The target is a DUF2750 domain-containing protein from Sphingobacteriaceae.

Target sequence: MLFKKLFSKREYARIDYTTLHNYRNKEKYFVRLKPWDWLSEKEIYVASVLNDKPTMITMHFWSQEIYLNANGEITVTELFSIAEKQYLDCRMDVPKDLDLVLIDSLERLENELKIIEFMDEKTELPFELQTPMSKQIKD

Starting nanobody, numbered sequentially along the chain: EVQLVESGGGVVQPGGSLRLSCVASRIDFSSSLFAWYRQTPGNQRDWLATITRKGQTKYADSVKGRFTVSRDNAKNTVYLQMNSLRPEDTALYYCRDPLYDYWGQGTLVTVSS

Here is the predicted structure of the unmutated complex.
Amino acid sequence: MLFKKLFSKREYARIDYTTLHNYRNKEKYFVRLKPWDWLSEKEIYVASVLNDKPTMITMHFWSQEIYLNANGEITVTELFSIAEKQYLDCRMDVPKDLDLVLIDSLERLENELKIIEFMDEKTELPFELQTPMSKQIKD
Amino acid sequence: EVQLVESGGGVVQPGGSLRLSCVASRIDFSSSLFAWYRQTPGNQRDWLATITRKGQTKYADSVKGRFTVSRDNAKNTVYLQMNSLRPEDTALYYCRDPLYDYWGQGTLVTVSS
Repeated sequence: MLFKKLFSKREYARIDYTTLHNYRNKEKYFVRLKPWDWLSEKEIYVASVLNDKPTMITMHFWSQEIYLNANGEITVTELFSIAEKQYLDCRMDVPKDLDLVLIDSLERLENELKIIEFMDEKTELPFELQTPMSKQIKD
Repeated sequence: EVQLVESGGGVVQPGGSLRLSCVASRIDFSSSLFAWYRQTPGNQRDWLATITRKGQTKYADSVKGRFTVSRDNAKNTVYLQMNSLRPEDTALYYCRDPLYDYWGQGTLVTVSS
């Protein structure tokens, strides 16, 4: 509720979010499909299979942030609010192409890398997808 | 290291056209998005246009209808076709990968009568 007052209608109206507003998945939740772990303090990797070979997928800032938020508890629209807050908390202008950037990243993760999936409802992830692999001491 | 090299700037009369190029190296070009910005002295960089991996585009209102962004994945190159140029389009033009904080050195466009 307080965040609605911090993001005035005037500020929100100055950024054209037509791509988000027309996005068929804007109110969908999204989930990780593959195990993951920290490669470093700032970078993750996703353990997947490409062309029948085990593959370590690394990715760049927003793709990685999307994957870290792909917990089945937030929608694409809510992801945008999180992204806007990150820029404003760092006293940076919100990029005017944010909707193109985030949606393109979401679509790559789903359609090309096949490491996330969209869901109609909130979805609880299994332990092996919530927890980084190095922290999984069972099995 | 990722490198973005802009070229194609120059001097042109009002109403003229230029095509800028941005050649990217040491990057997975087909998996990247690209944006064009411009900057005048003493001002912040202004966003102009973005093109996604699959060719979807978005333009700032100030250039919509006059500028066209495109990409050629075989040449690792992004283009900015600028038509109907005006004196206020005079600026240093930059290519950027929005997923990284990488900028080229820019290419200068001067529109003068």

Every structure here, and every gain, loss or tie, is a computational estimate rather than a measurement.

The first step makes two replacements in the binder's CDR2: T to N at position 52 and Q to A at position 56. The predicted outcome for binding is essentially no change. N52 keeps threonine's contacts with target L100 and D104 and adds a hydrogen bond to D104, while Q56 only grazes the target and has little to lose. The extra bond brings no net benefit, so the starting design remains the running best.

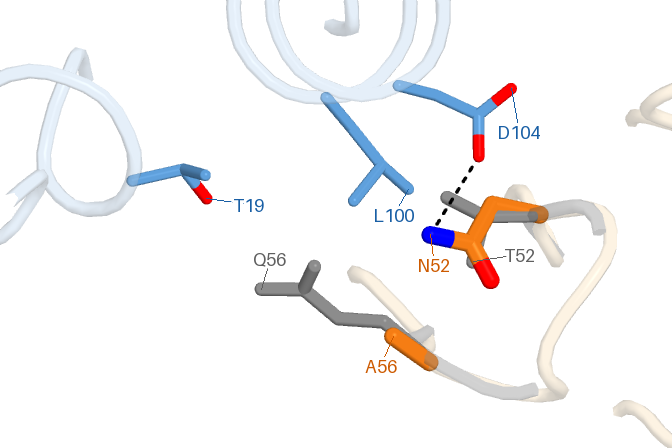
T to N at position 52 and Q to A at position 56, with old side chains gray, new ones orange, and target T19, L100 and D104 blue. Here and below, any dashes link polar atoms that lie close in one sampled model; a bond that most other predictions lack is treated as absent in the text.

Now, when it comes to L to I at position 33 in CDR1 and R to T at position 53 in CDR2, predicted binding stays about where it was. I33 rests against target V101 and D104 as leucine does. T53 gives up arginine's salt bridges to target D104 and E112, but also removes a positive charge from beside target R108, and those effects may offset each other. Neither replacement is kept.

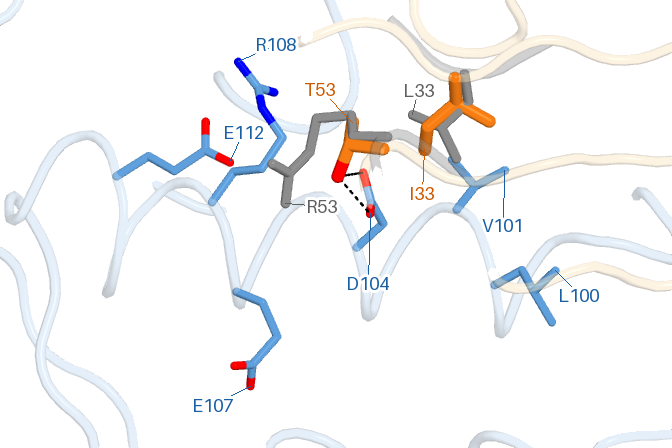
R to T at position 53 and L to I at position 33, with target L100, V101, D104, E107, R108 and E112.

Bottom line on T to S at position 52: improved binding is predicted. Serine keeps the hydroxyl and drops a methyl group, and both residues lie against target L100 and D104, so the contacts don't explain the gain. S52 goes into the running best.

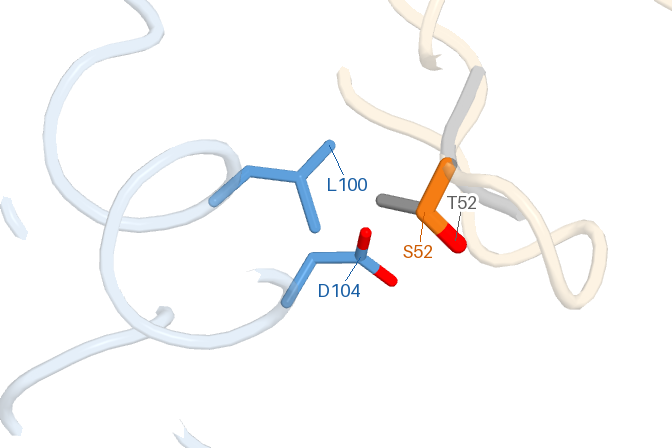
T to S at position 52, beside target L100 and D104.

Against the running best, R to S at position 53 with P to R at position 98 likely wins on binding. S53 hydrogen-bonds to target D104 through both backbone and side chain, without bringing a like charge near target R108. In CDR3, R98 keeps proline's contact with target V101 and adds packing and a salt bridge with target D97. Either replacement could be responsible, and both are carried forward.

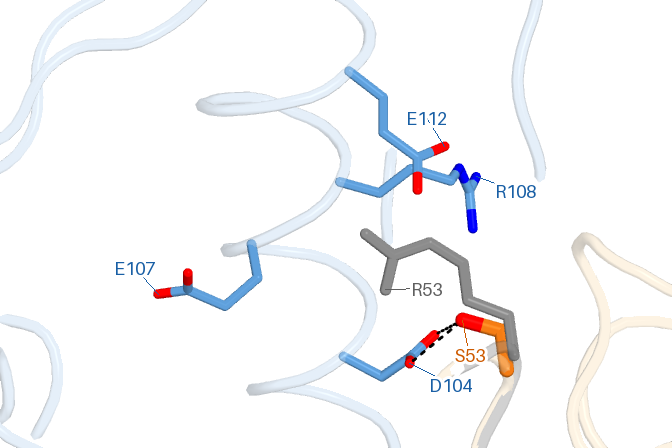
R to S at position 53, with target D104, E107, R108 and E112.

Against the running best, the variant with L to N at position 99 ties on predicted affinity. This CDR3 residue leans on target H60 either way, and asparagine adds a hydrogen bond to it. That bond may only repay the cost of taking an amide out of water. The binder keeps L99.

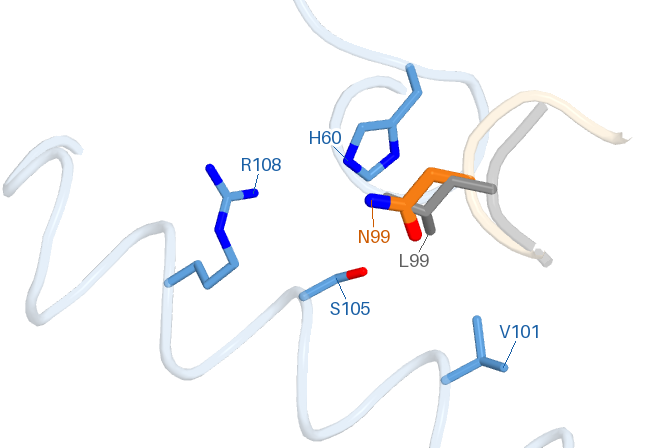
L to N at position 99, with target H60, V101, S105 and R108.

Two changes are made to the binder: S to M at position 52 and R to N at position 98. The computed outcome for binding is a steep decline. Methionine extends to target I103, while N98 offers target D97 a hydrogen bond in place of a salt bridge. Among other shifts, binder K54 loses its salt bridge to target E112. Lost charge pairing and added bulk are both plausible causes, and the pair is dropped.

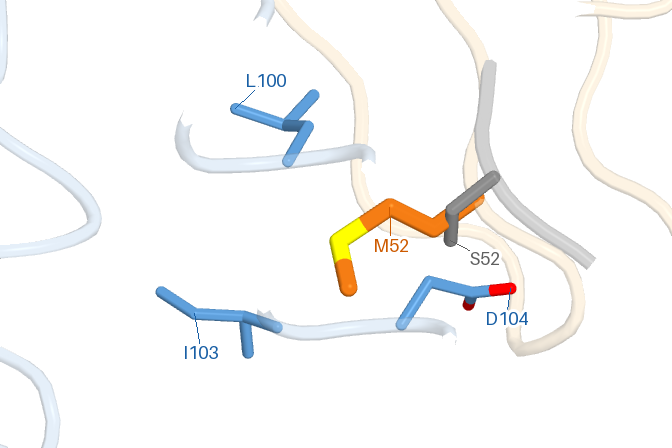
S to M at position 52, beside target L100, I103 and D104.

With Q to R at position 56 and Y to S at position 100, modelled binding gets better. R56 still lies against target L100 and now forms a salt bridge with target E107, a good match for a long side chain with a charged tip. In CDR3, S100 gives up most of tyrosine's contact with target H60. Binder K58 also settles onto target L100, while binder S52 eases away from the target. The new salt bridge is a tempting explanation, though this step doesn't isolate it. Both replacements join the running best.

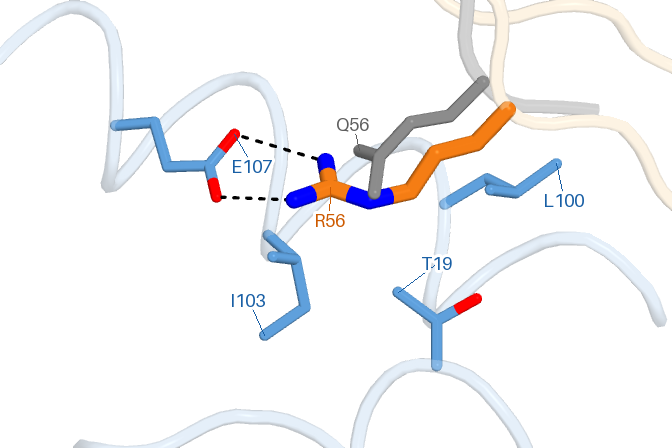
Q to R at position 56, with target T19, L100, I103 and E107.

Bottom line on R to Q at position 98: poorer predicted binding. Glutamine can hydrogen-bond to target D97, but the salt bridge goes, as does the packing against target D97 and V101. Since this replacement is made alone, it is good evidence that arginine matters here, probably for both charge and reach. R98 stays.

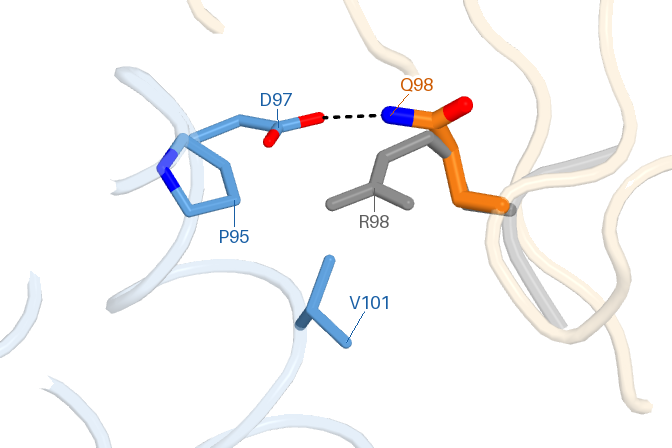
R to Q at position 98, with target P95, D97 and V101.

Against the running best, L to D at position 33 is predicted to lose on binding by a wide margin. Leucine covers target L100, V101 and D104. The variant can't be placed reliably on the target, so its contacts are unknown, but a carboxylate would presumably fit badly beside two hydrophobic residues and another acid. L33 is retained.

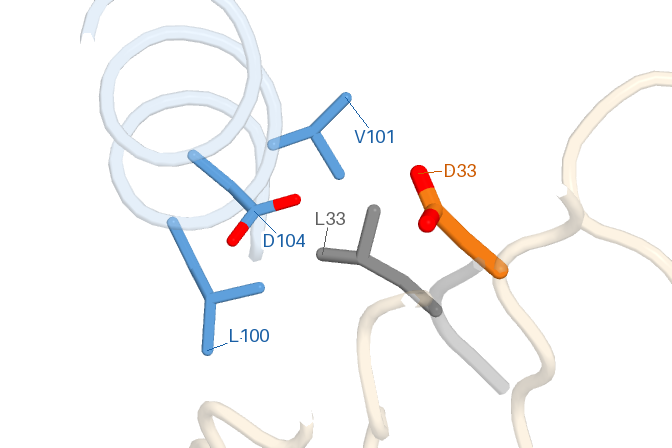
L to D at position 33, with target L100, V101 and D104.

The variant with S to L at position 53 and R to I at position 56 loses to the running best on computed affinity. L53 keeps the backbone hydrogen bond to target D104 but has no hydroxyl for the side-chain one. I56 still touches target L100 but can't pair with target E107, and binder K54 loses its bridge to target E112. Hydrophobic contact seems a poor substitute for these polar interactions, and neither replacement is kept.

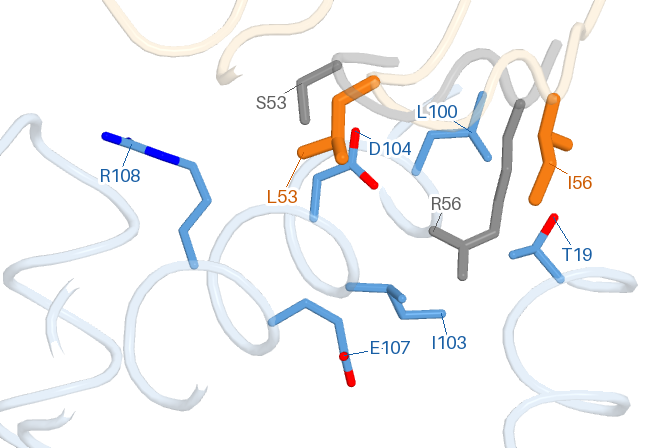
R to I at position 56 and S to L at position 53, with target T19, L100, I103, D104, E107 and R108.

A change is made to the binder's CDR2: T to Q at position 50. The expected outcome for binding is a large decline. Threonine hydrogen-bonds to target D97 while fitting against it and target L100. No trustworthy bound arrangement emerges for glutamine, so it is only an inference that the longer side chain overfills a snug spot. T50 stays.

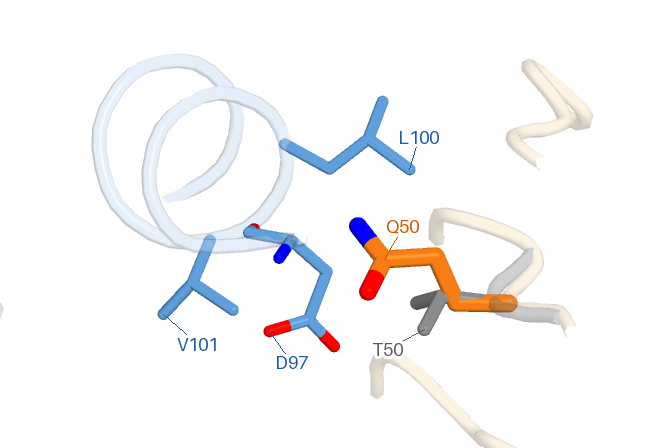
T to Q at position 50, laid onto the earlier design's pose, with target D97, L100 and V101.

When it comes to T to F at position 57, predicted binding stays about the same. Both side chains at this CDR2 position merely brush target L100, so the aromatic ring apparently finds no useful surface to cover. The running best is unchanged.

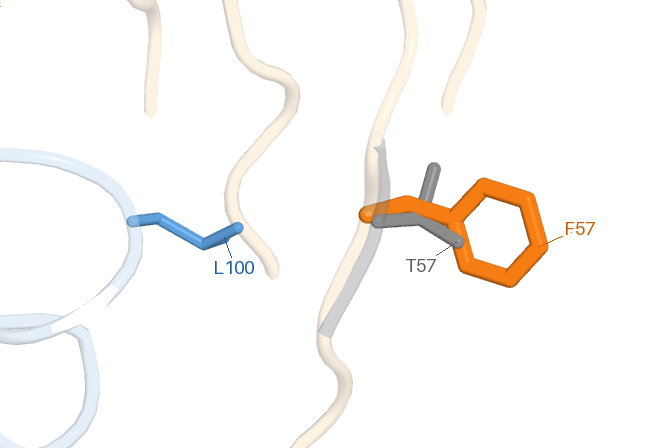
T to F at position 57, near target L100.

Bottom line on R to K at position 56: binding is modelled as poorer. Lysine keeps the positive charge, yet makes no salt bridge with target E107 and hardly reaches target L100. Binder K58 also comes off that leucine, while binder S52 regains its contacts. Charge alone seems insufficient, with arginine's length and broad guanidinium group probably letting it serve both target residues. R56 stays.

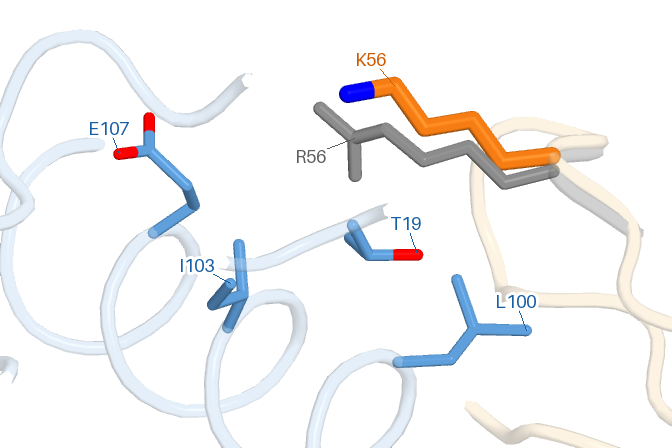
R to K at position 56, with target T19, L100, I103 and E107.

Against the running best, R to V at position 56 with L to T at position 99 likely loses on binding. V56 maintains contact with target L100 and T99 with target H60, but the salt bridge to target E107 is gone. Position 56 is the stronger suspect, given the lysine result and the earlier tie at 99, though the two effects aren't separated here. Both are discarded.

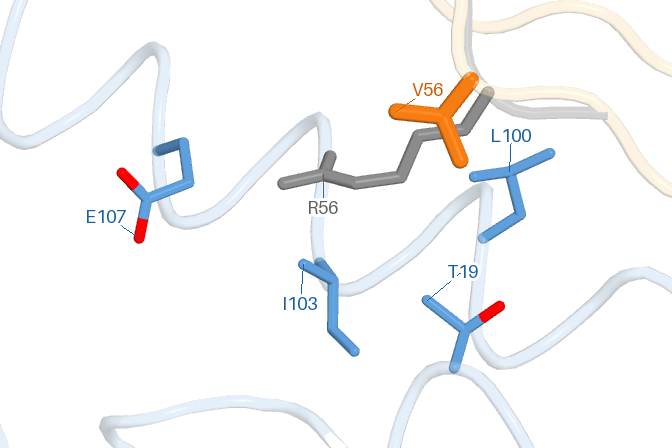
R to V at position 56, with target T19, L100, I103 and E107.

The variant with S to N at position 31 ties with the running best on predicted affinity. This CDR1 serine only skims target D104, R108 and E112. With asparagine a backbone hydrogen bond to target R108 appears, but it seems to count for little at the edge of the interface. S31 remains.

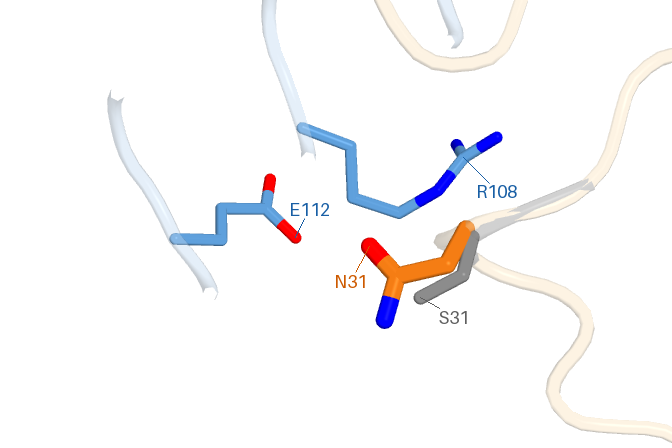
S to N at position 31, near target R108 and E112.

Two changes are made to the binder: S to E at position 53 and S to D at position 100. The predicted outcome for binding is a decline. E53 gains a salt bridge with target R108, but loses serine's side-chain hydrogen bond and sits close to the acidic target residues D104 and E112. Binder D100 adds a hydrogen bond to target H60. Repulsion around position 53 may outweigh these gains, and binder T50 and K58 also lose their hold on target L100. Neither replacement is carried forward.

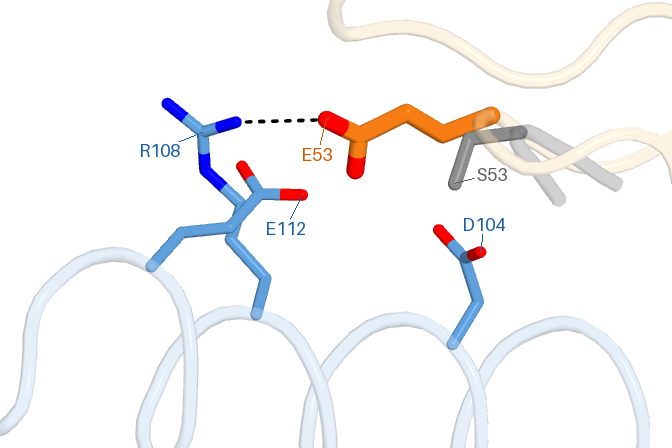
S to E at position 53, with target D104, R108 and E112.

Now, with K to R at position 54 in CDR2 and R to Y at position 98, computed binding gets much worse. The salt bridge from position 54 moves from target E112 to E107, which binder R56 already uses in the running best. Y98 touches target D97 and V101 and hydrogen-bonds to D97, but has no charge to pair with it. Binder L33, T50 and R56 all slip off target L100. The result fits the other losses of R98, though R54 may share the blame. Both are dropped.

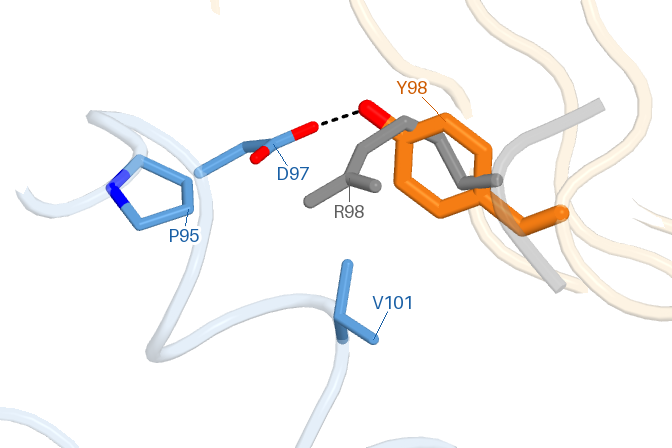
R to Y at position 98, with target P95, D97 and V101.

Bottom line on L to A at position 33 with K to R at position 54: far poorer predicted binding. Alanine is too short to cover target L100 and V101, and R54 again switches from target E112 to E107. Binder T50, R56 and K58 lose their packing against target L100 too. Uncovering that hydrophobic patch is a plausible cause, but R54 is never tried alone, so its share is unknown. The running best stands.

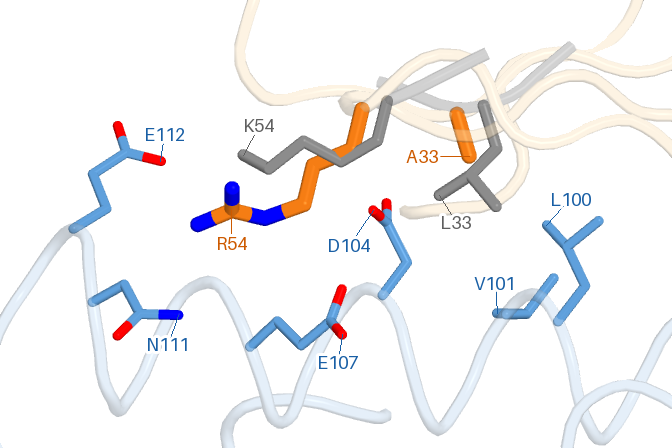
K to R at position 54 and L to A at position 33, with target L100, V101, D104, E107, N111 and E112.

The best design overall carries T to S at position 52, R to S at position 53, Q to R at position 56, P to R at position 98 and Y to S at position 100. It is predicted to bind far better than the starting nanobody, and its interface is modelled with confidence.

Final sequence: EVQLVESGGGVVQPGGSLRLSCVASRIDFSSSLFAWYRQTPGNQRDWLATISSKGRTKYADSVKGRFTVSRDNAKNTVYLQMNSLRPEDTALYYCRDRLSDYWGQGTLVTVSS

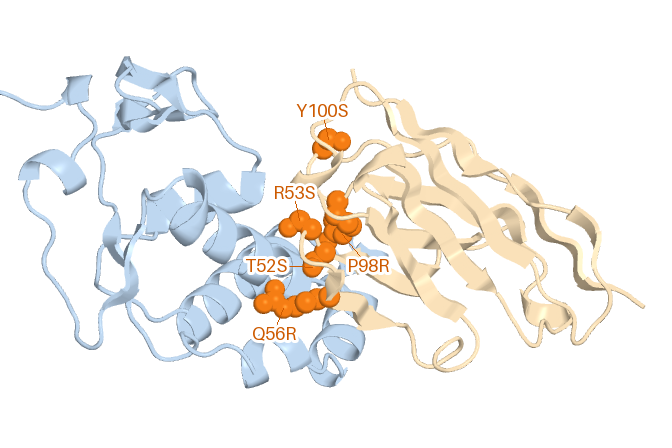
The whole final complex, with the target pale blue, the binder pale orange and the side chains that differ from the start as orange spheres.

For this target, the predictions favor a binder that covers the hydrophobic L100 and V101 on the target's helix and meets the surrounding acids with positive charges. On the binder, that means a branched hydrophobic residue such as leucine at 33 and a compact threonine at 50, with framework W47 resting on target K96 and D97. Arginine is favored at 56, pairing with target E107, and at 98, pairing with target D97. Binder K54 and K58 add salt bridges to target E112 and D99, respectively. Near target D104, serine is favored at 52 and appears to suit 53, although position 53 is never changed alone.

Binder positions 31, 57 and 99 tolerate the single replacements tried, and the best design does without an aromatic ring at 100. The predictions argue against an acid at 33, glutamine at 50, lysine at 56 and a neutral residue at 98. Paired replacements also cast doubt on alanine at 33, methionine at 52, leucine or glutamate at 53, arginine at 54 and purely hydrophobic residues at 56. An extra hydrogen bond at the rim brings no clear predicted gain, so the priority is to preserve the central packing and the salt bridges around it.